Computed redesign of an antibody Fv against a DUF4183 domain protein

The target is a DUF4183 domain-containing protein from the Bacillus cereus group; the sequence shown may be only one domain of it. The binder is an antibody Fv, a heavy and a light variable domain, with residues numbered sequentially along each chain.

Target: MKKRNIQHINNASHLQSIGPTFPPFVTPHPRILKSDNLIYFALGNGKKMVFTNSDAIPQLSTSKILSSQEYSYANLFINGFLQPTVLYTIEKGCLILLTNEAPSVNVPVMLQFIVNYI

Starting design: VH: QVQLQESGPGLVKPSETLSLTCTVSGYSIDDDDFWGWIRQPPGKGLEWIGSIHDSEYTKYNPSLKTRVTISVDTSKNQFSLKLSSVTAADTAVYYCARRGFRPGSKSPVPTPVIDIWGQGTMVTVSS VL: QSALTQPPSASGSPGQSVTISCTGTSSLIGDDNSVSWYQQHPGKAPKLMIYEVSERPSGVPDRFSGSKSGNTASLTVSGLQAEDEADYYCSSYEGKITDVFGGGTKLTVL

Computed backbone of the complex, before any changes:
């Protein structure tokens, strides 16, 4: 039984065949993808549906409100509950809520931006 | 009972800055709405210029962005438009407007629509 | 050239129905966006007639109705009256904070 090393899978480097043996297949090691977890944090006041960078609580925020070109995906949490994406719109510097009610006084409004690097 | 009233010069020389003020009565400008400017050249359609929130967040029409400044003065319940480097193409009726999440005041669900317009003011750009 | 396309004119006789179309992209008219209609008489400010595709503000007669199908919104004026002679503009949003207007339709009552 003869079997050539079939790696025109970009790792031809190091396999040596000595006669009619099967070379081992090399599986890649898992790698951890670098990601940033950026937070915009503000508080409701019972009336506010539009949140801008000026509403950020600086001590609790690590980011401004990003545009869609600046993150991989975003999550909105109101009082710790993840919001469906149809209930809000994000533009650079501006979060607009499309919910039935504004967040109550001192209710956390948190945008999480995940930035994955290639 | 909410009313918007435009004020400012009706005649502006070419290359100068067009400056208008909108005075809001019967409603507080700091109540989480967007306040906008729209223009209409004689015999032509409506063109959105830009909007401002009382937090001073602004959004401008990309075709005008380099020449437009919109500002708000909550202490006077006013917002304003400045359009620099005007030409005859900027001759139009200028409207201020509210784009609110509470159209008709009594709605329990915000609706982001232009529901209140000023009367409009004609601005002519001429030497 | 507006991103919302309206016919430049429409006409009808008193008592008839007239429909004005507004066509745009899926992001402006399509699945999830709100459409508004404004009436403008000569020398007057625009007046909101329809919002959220089909809702009428208080004080707008029920002979004004709105609908949407695919990427086309429609304003229908039934029981046409002389005072309905005006310009009509459709409007939509980009990003919920950028207003886009159609080119306008002059409605003539014959």

The structures and outcomes below are all computed by a model, not measured, so whether any of these designs really binds is unknown.

In its modelled pose, the starting design sits across strands and loops of the target. Heavy Asp31 and Asp32, in the first CDR loop, form salt bridges with the target's Lys47 and Lys48, and Asp32 also hydrogen-bonds to the backbone of Met49 and Val50. Heavy Phe34 and His53 pack against Val50, and Phe101 reaches Val50 and Ile96. In the second heavy loop, Ser55 hydrogen-bonds to Thr52, Tyr57 lies over Thr52, Gly93 and Cys94, and Lys59 pairs with Glu91. The light chain contributes Lys96, against Thr89 and Leu98, and Ile97, against Glu91 and Ile96.

Round 1. With heavy tyrosine 57 to asparagine, the predicted hold of the binder on the target loosens greatly, and the incumbent stays. Tyr57, in the second heavy CDR, packs on the target's Thr52, Gly93 and Cys94 and hydrogen-bonds to the backbone of Lys92. With Asn57 the model no longer settles on a reliable placement. The likely reason is that asparagine, though polar, lacks the broad aromatic ring that covers this patch.

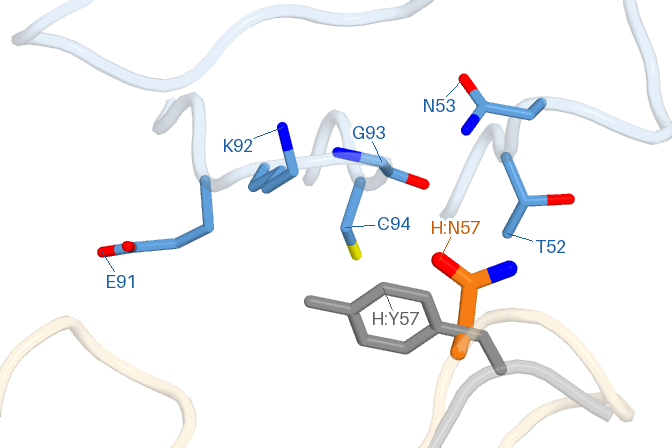
Heavy tyrosine 57 (gray) to asparagine (orange), with the target's Thr52, Lys92, Gly93 and Cys94 among the residues in blue. These views use one predicted model apiece and draw its polar contacts as dashes; the discussion ignores those that don't recur across predictions.

Round 2. Heavy serine 55 to glycine, joined with light isoleucine 97 to tyrosine, is likely, relative to the incumbent, to be strongly detrimental to binding the target; neither is kept. Ser55 hydrogen-bonds to the target's Thr52, while light Ile97, in the third light CDR, packs on Glu91 and Ile96. Neither new residue has a dependable modelled position. Glycine has no side chain to make the serine's bond, which may contribute, but the pair cannot be separated.

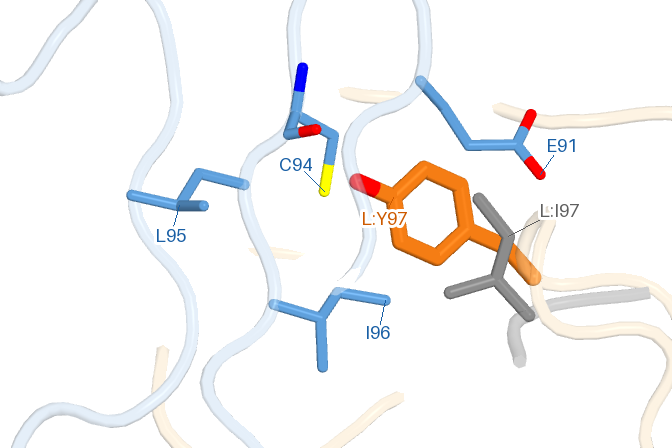
Light isoleucine 97 (gray) to tyrosine (orange), laid onto the earlier design's pose, near the target's Glu91, Cys94 and Ile96 (blue).

Round 3. The replacements are heavy aspartate 31 to serine and aspartate 32 to asparagine, and the model says they leave the interface with the target about as strong as before; the incumbent stands. Ser31 loses the salt bridge to the target's Lys47. Asn32 gives up the one to Lys48 but hydrogen-bonds to the backbone of Lys47 and Met49 and packs on Lys48 and Met49. Elsewhere, Ser55 loses its bond to Thr52 and Phe101 its packing on Val50. Perhaps the amide's polar contacts offset the lost charge pairs.

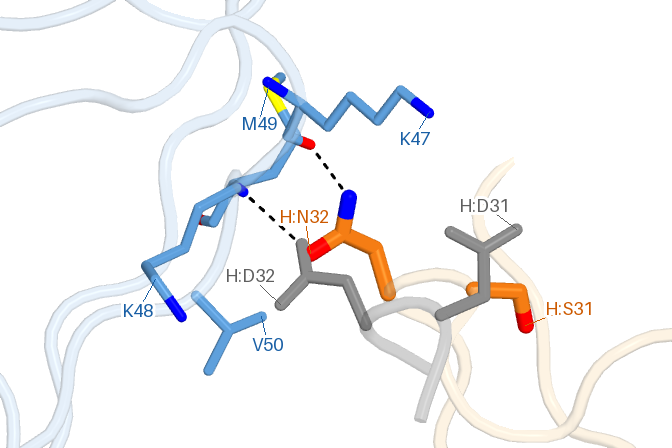
Heavy aspartates 31 and 32 (gray) to serine and asparagine (orange), with the target's Lys47, Lys48, Met49 and Val50 in blue.

Round 4. Heavy phenylalanine 34 to tyrosine, heavy tyrosine 57 to arginine and light isoleucine 97 to leucine together are predicted to make the binder bind the target much worse, and all three are dropped. Phe34 packs on the target's Val50, Tyr57 covers Thr52, Gly93 and Cys94, and light Ile97 touches Glu91 and Ile96. The variant has no trustworthy pose. Arginine would bring positive charge beside Lys92 in place of an aromatic ring, a plausible problem, though the trio hides each residue's share.

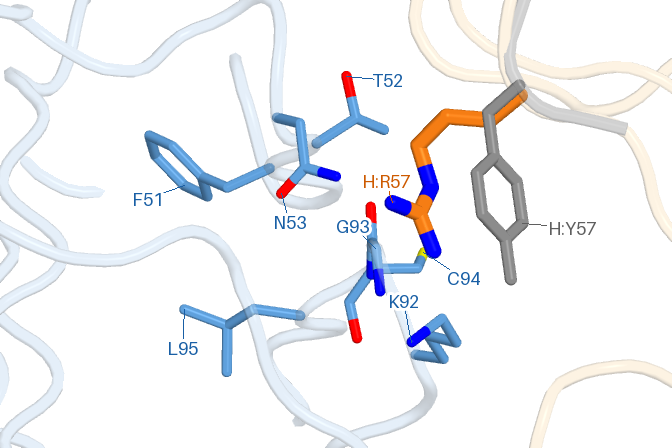
Heavy tyrosine 57 (gray) to arginine (orange), laid onto the earlier design's pose, near the target's Thr52, Lys92, Gly93 and Cys94 (blue).

Round 5. The mutant carrying heavy aspartate 32 to proline and light glycine 95 to leucine is classed by the prediction as affinity-reducing, and the incumbent remains. Asp32 holds the target's Lys48 by charge and the backbone of Met49 and Val50 by hydrogen bonds; light Gly95 only grazes Thr89, Glu91 and Ile96. Neither new residue is placed with confidence. Proline's side chain can neither carry charge nor hydrogen-bond, which may account for part of the loss, but leucine could also matter.

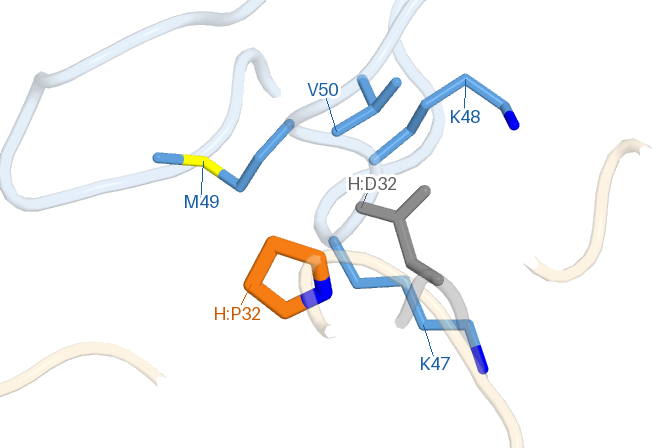
Heavy aspartate 32 (gray) to proline (orange), with the target's Lys47, Lys48, Met49 and Val50 in blue.

Round 6. With heavy histidine 53 to methionine and heavy lysine 59 to glutamate, the binder's predicted hold on the target loosens greatly, and neither is carried forward. His53 packs on the target's Val50, and Lys59 forms a salt bridge with Glu91. The new pair leaves the model without a settled pose. Glu59 would set negative charge against negative charge, a likely source of trouble, although methionine's part remains unknown.

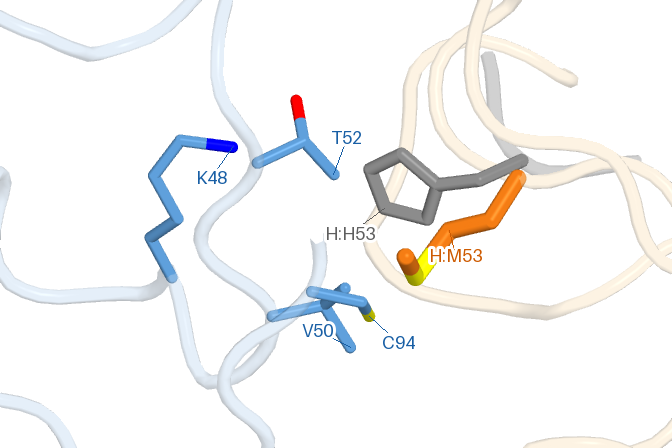
Heavy histidine 53 (gray) to methionine (orange), laid onto the earlier design's pose, near the target's Lys48, Val50, Thr52 and Cys94 (blue).

Round 7. Heavy serine 55 to glycine returns, now with light glutamate 94 to tyrosine, and the pair is likely, relative to the incumbent, to be strongly detrimental to binding the target; the incumbent stays. Ser55 hydrogen-bonds to the target's Thr52, whereas light Glu94 has only marginal contact with Glu91. No reliable arrangement emerges. Glycine again removes a polar side chain, which may hurt, but the tyrosine cannot be cleared of blame.

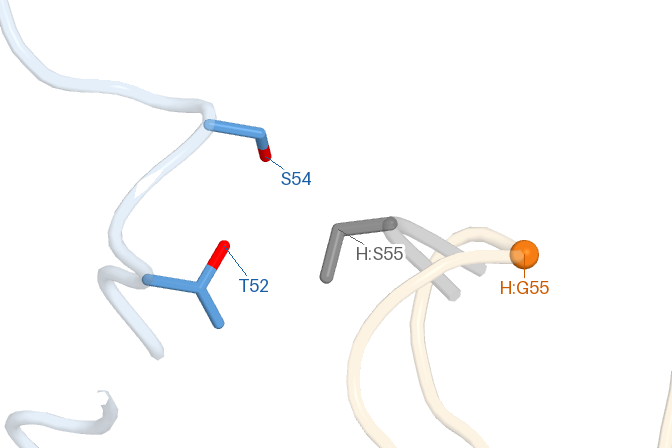
Heavy serine 55 (gray) to glycine (orange), laid onto the earlier design's pose, near the target's Thr52 and Ser54 (blue).

Round 8. The model says heavy proline 110 to valine strengthens the interface with the target, and this design becomes the incumbent. Pro110, in the third heavy CDR, lies at the edge of Thr99 and Asn100. Val110 pairs backbone to backbone with the target's Leu98 and packs on it. Asp32 gains packing on Met49 but loses its salt bridge with Lys48, and Phe101 leaves Val50. Proline's ring limits backbone hydrogen bonding, so relieving that limit probably helps.

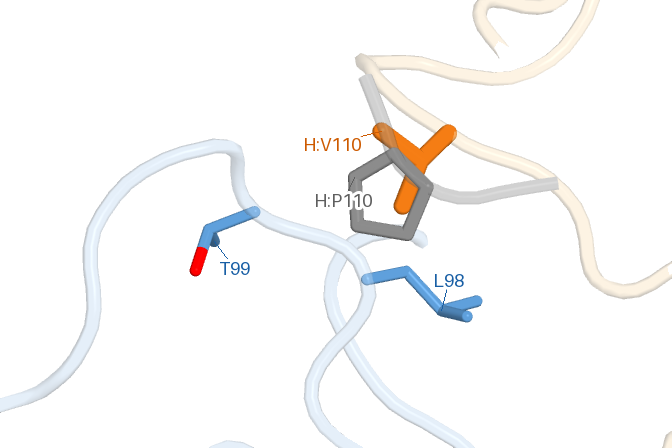
Heavy proline 110 (gray) to valine (orange), the old binder laid onto the new pose, with the target's Leu98 and Thr99 in blue.

Round 9. Heavy serine 55 to tyrosine is predicted to make the binder bind the target worse, so serine stays. In the incumbent, Ser55 is only in marginal contact with the target's Thr52 and Ser54; Tyr55 makes no lasting contact at all. Yet heavy Glu56 gains a hydrogen bond to Ser54, Phe101 packs on Val50 and Val110 on Asn100. The contacts alone do not explain the decline; the larger side chain may simply fit poorly here.

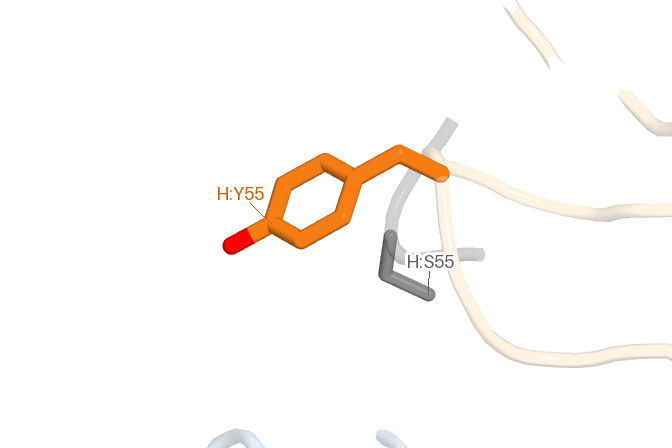
Heavy serine 55 (gray) to tyrosine (orange), the old binder laid onto the new pose, with no target residue close enough to be drawn.

Round 10. The mutant with heavy tyrosine 57 to glutamine, heavy phenylalanine 101 to histidine and light glutamate 94 to aspartate is classed by the prediction as strongly affinity-reducing; none is kept. Tyr57 covers the target's Thr52, Gly93 and Cys94, Phe101 packs on Ile96, and light Glu94 barely meets Glu91. The model finds no firm pose. Two large aromatic side chains give way to more polar ones, a plausible cause, though the three effects cannot be divided.

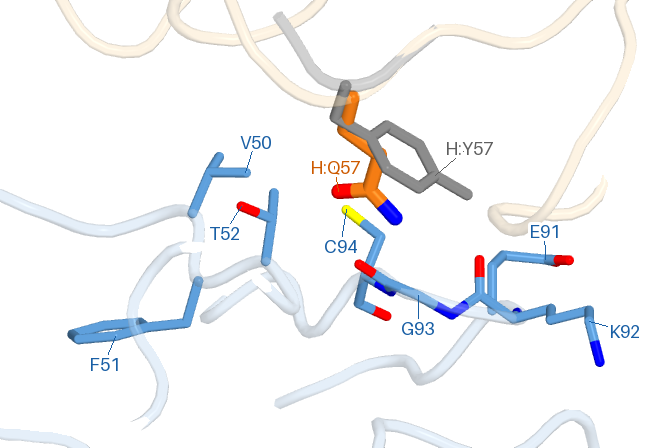
Heavy tyrosine 57 (gray) to glutamine (orange), laid onto the earlier design's pose, near the target's Thr52, Lys92, Gly93 and Cys94 (blue).

Round 11. With heavy phenylalanine 34 to isoleucine and heavy histidine 53 to glutamine, the binder's predicted hold on the target loosens greatly, and the incumbent stands. Phe34 packs on the target's Val50 and Ile96, and His53 on Val50. Neither replacement is confidently placed. Both changes remove an aromatic ring from beside Val50, which may be the common fault, but the round does not show which matters more.

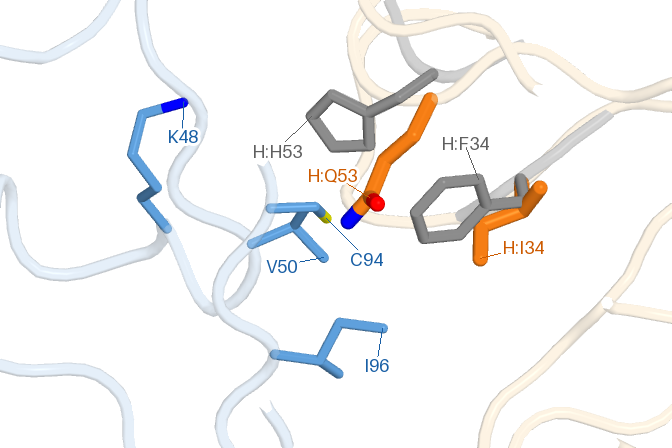
Heavy phenylalanine 34 and histidine 53 (gray) to isoleucine and glutamine (orange), laid onto the earlier design's pose, near the target's Lys48, Val50, Cys94 and Ile96 (blue).

Round 12. Light glycine 95 to serine and light isoleucine 97 to leucine are together likely, relative to the incumbent, to be beneficial for binding the target, and both are carried forward. Gly95 hydrogen-bonds to the target's Glu91 through its backbone; Ser95 does so through its side chain. Leu97 keeps the packing on Glu91 and Ile96, and heavy Val110 gains Asn100. Serine's added polar group may suit the acidic Glu91, but the gain belongs to the pair.

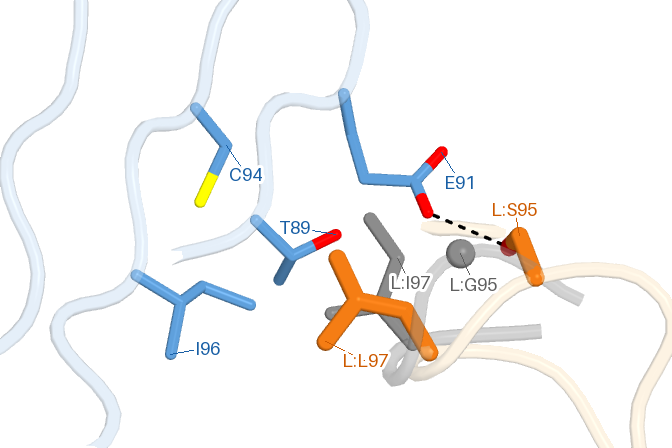
Light glycine 95 and isoleucine 97 (gray) to serine and leucine (orange), with the target's Thr89, Glu91, Cys94 and Ile96 in blue.

Round 13. The replacements are heavy aspartate 54 to histidine and heavy proline 108 to glycine, and the model says they strengthen the interface with the target; both join the incumbent. Neither His54 nor the aspartate before it makes steady contact. Gly108, like Pro108, only skims the target's Leu98, Thr99 and Asn100, and Val110 even loses its packing on Thr99 and Asn100. The contacts do not account for the improvement.

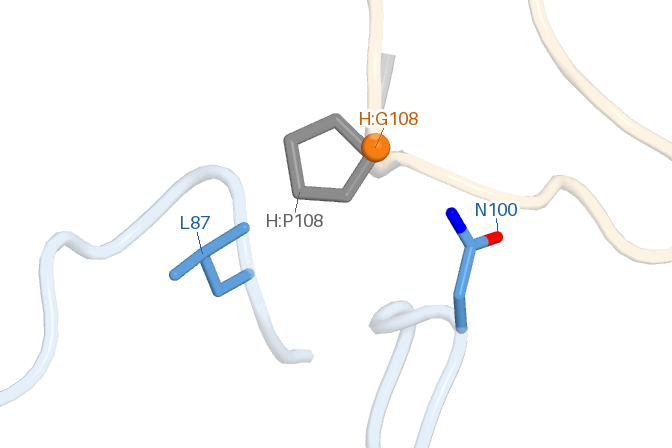
Heavy proline 108 (gray) to glycine (orange), with the target's Leu87 and Asn100 in blue.

Round 14. Heavy aspartate 32 to asparagine, glycine 100 to serine and proline 112 to isoleucine are together predicted to make the binder bind the target better, and all three are kept. Asn32 hydrogen-bonds to the backbone of the target's Lys47, Met49 and Val50, one more partner than Asp32 had, and packs on Lys48 and Met49. Ser100 and Ile112 make no steady contact. Phe101 gains Met49 and Val50 while losing Leu98, and Val110 regains Thr99. Asparagine's polar, uncharged side chain seems to suit these backbone groups, though its share is not isolated.

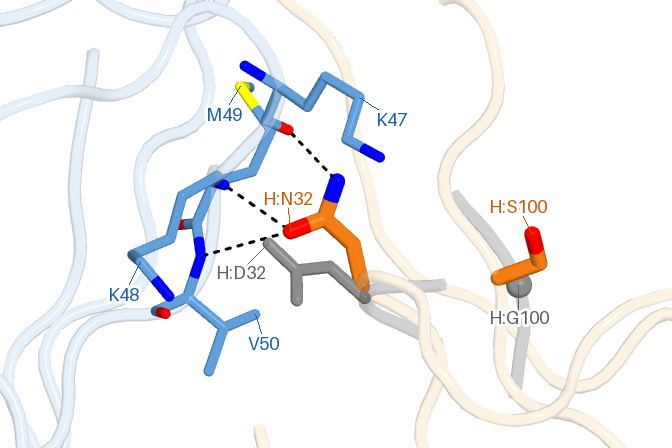
Heavy aspartate 32 and glycine 100 (gray) to asparagine and serine (orange), with the target's Lys47, Lys48, Met49 and Val50 in blue.

Round 15. The mutant with heavy valine 110 to leucine and light serine 34 to aspartate is classed by the prediction as affinity-neutral, and the incumbent is retained. Leu110 keeps the backbone pairing with the target's Leu98 and the packing on Leu98 and Thr99. Light residue 34, in the first light CDR, has no steady contact before or after. Valine and leucine are both aliphatic, which probably explains the similar result.

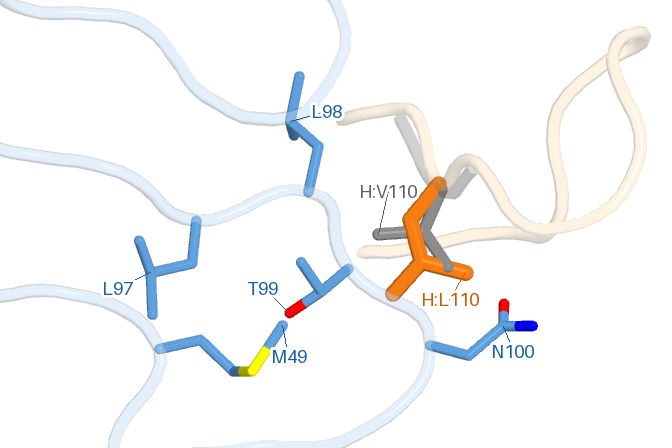
Heavy valine 110 (gray) to leucine (orange), with the target's Leu97, Leu98, Thr99 and Asn100 among the residues in blue.

The best design overall is therefore the one from round 14, predicted to be far better than the start.

Final design: VH: QVQLQESGPGLVKPSETLSLTCTVSGYSIDDNDFWGWIRQPPGKGLEWIGSIHHSEYTKYNPSLKTRVTISVDTSKNQFSLKLSSVTAADTAVYYCARRSFRPGSKSGVVTIVIDIWGQGTMVTVSS VL: QSALTQPPSASGSPGQSVTISCTGTSSLIGDDNSVSWYQQHPGKAPKLMIYEVSERPSGVPDRFSGSKSGNTASLTVSGLQAEDEADYYCSSYESKLTDVFGGGTKLTVL

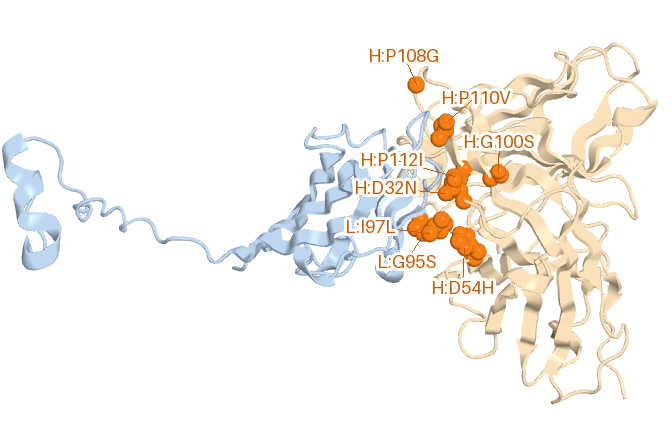
The whole final complex, target pale blue and binder pale orange, with the side chains that differ from the start as orange spheres.

What this target wants from a binder, as far as the predictions favor anything, is an aromatic and aliphatic core framed by a few well-matched polar contacts. Heavy Tyr57 is the clearest anchor: asparagine alone is far worse, and arginine and glutamine appear only in failing combinations. Around the target's Val50 and Ile96, the predictions favor keeping Phe34, His53 and Phe101, though their replacements were never tested singly.

At the lysine-rich edge, heavy position 32 wants a polar side chain that can reach the target's backbone. Asparagine serves in a neutral pair and an improved trio; proline sits in a losing pair. Lys59 suits the acidic Glu91, and reversing its charge looks unwise. Heavy position 55 favors serine: tyrosine alone is worse, and glycine occurs in two failing pairs.

On the light chain, Ser95 and Leu97 work well together beside Glu91 and Ile96, while bulkier choices, leucine at 95 and tyrosine at 97, appear only in losing pairs. At heavy position 110, valine is better than proline, and leucine seems equivalent. The replacements at heavy 54, 100, 108 and 112 came in improved combinations without clear contacts to explain them, so they are better kept as a set than read as rules.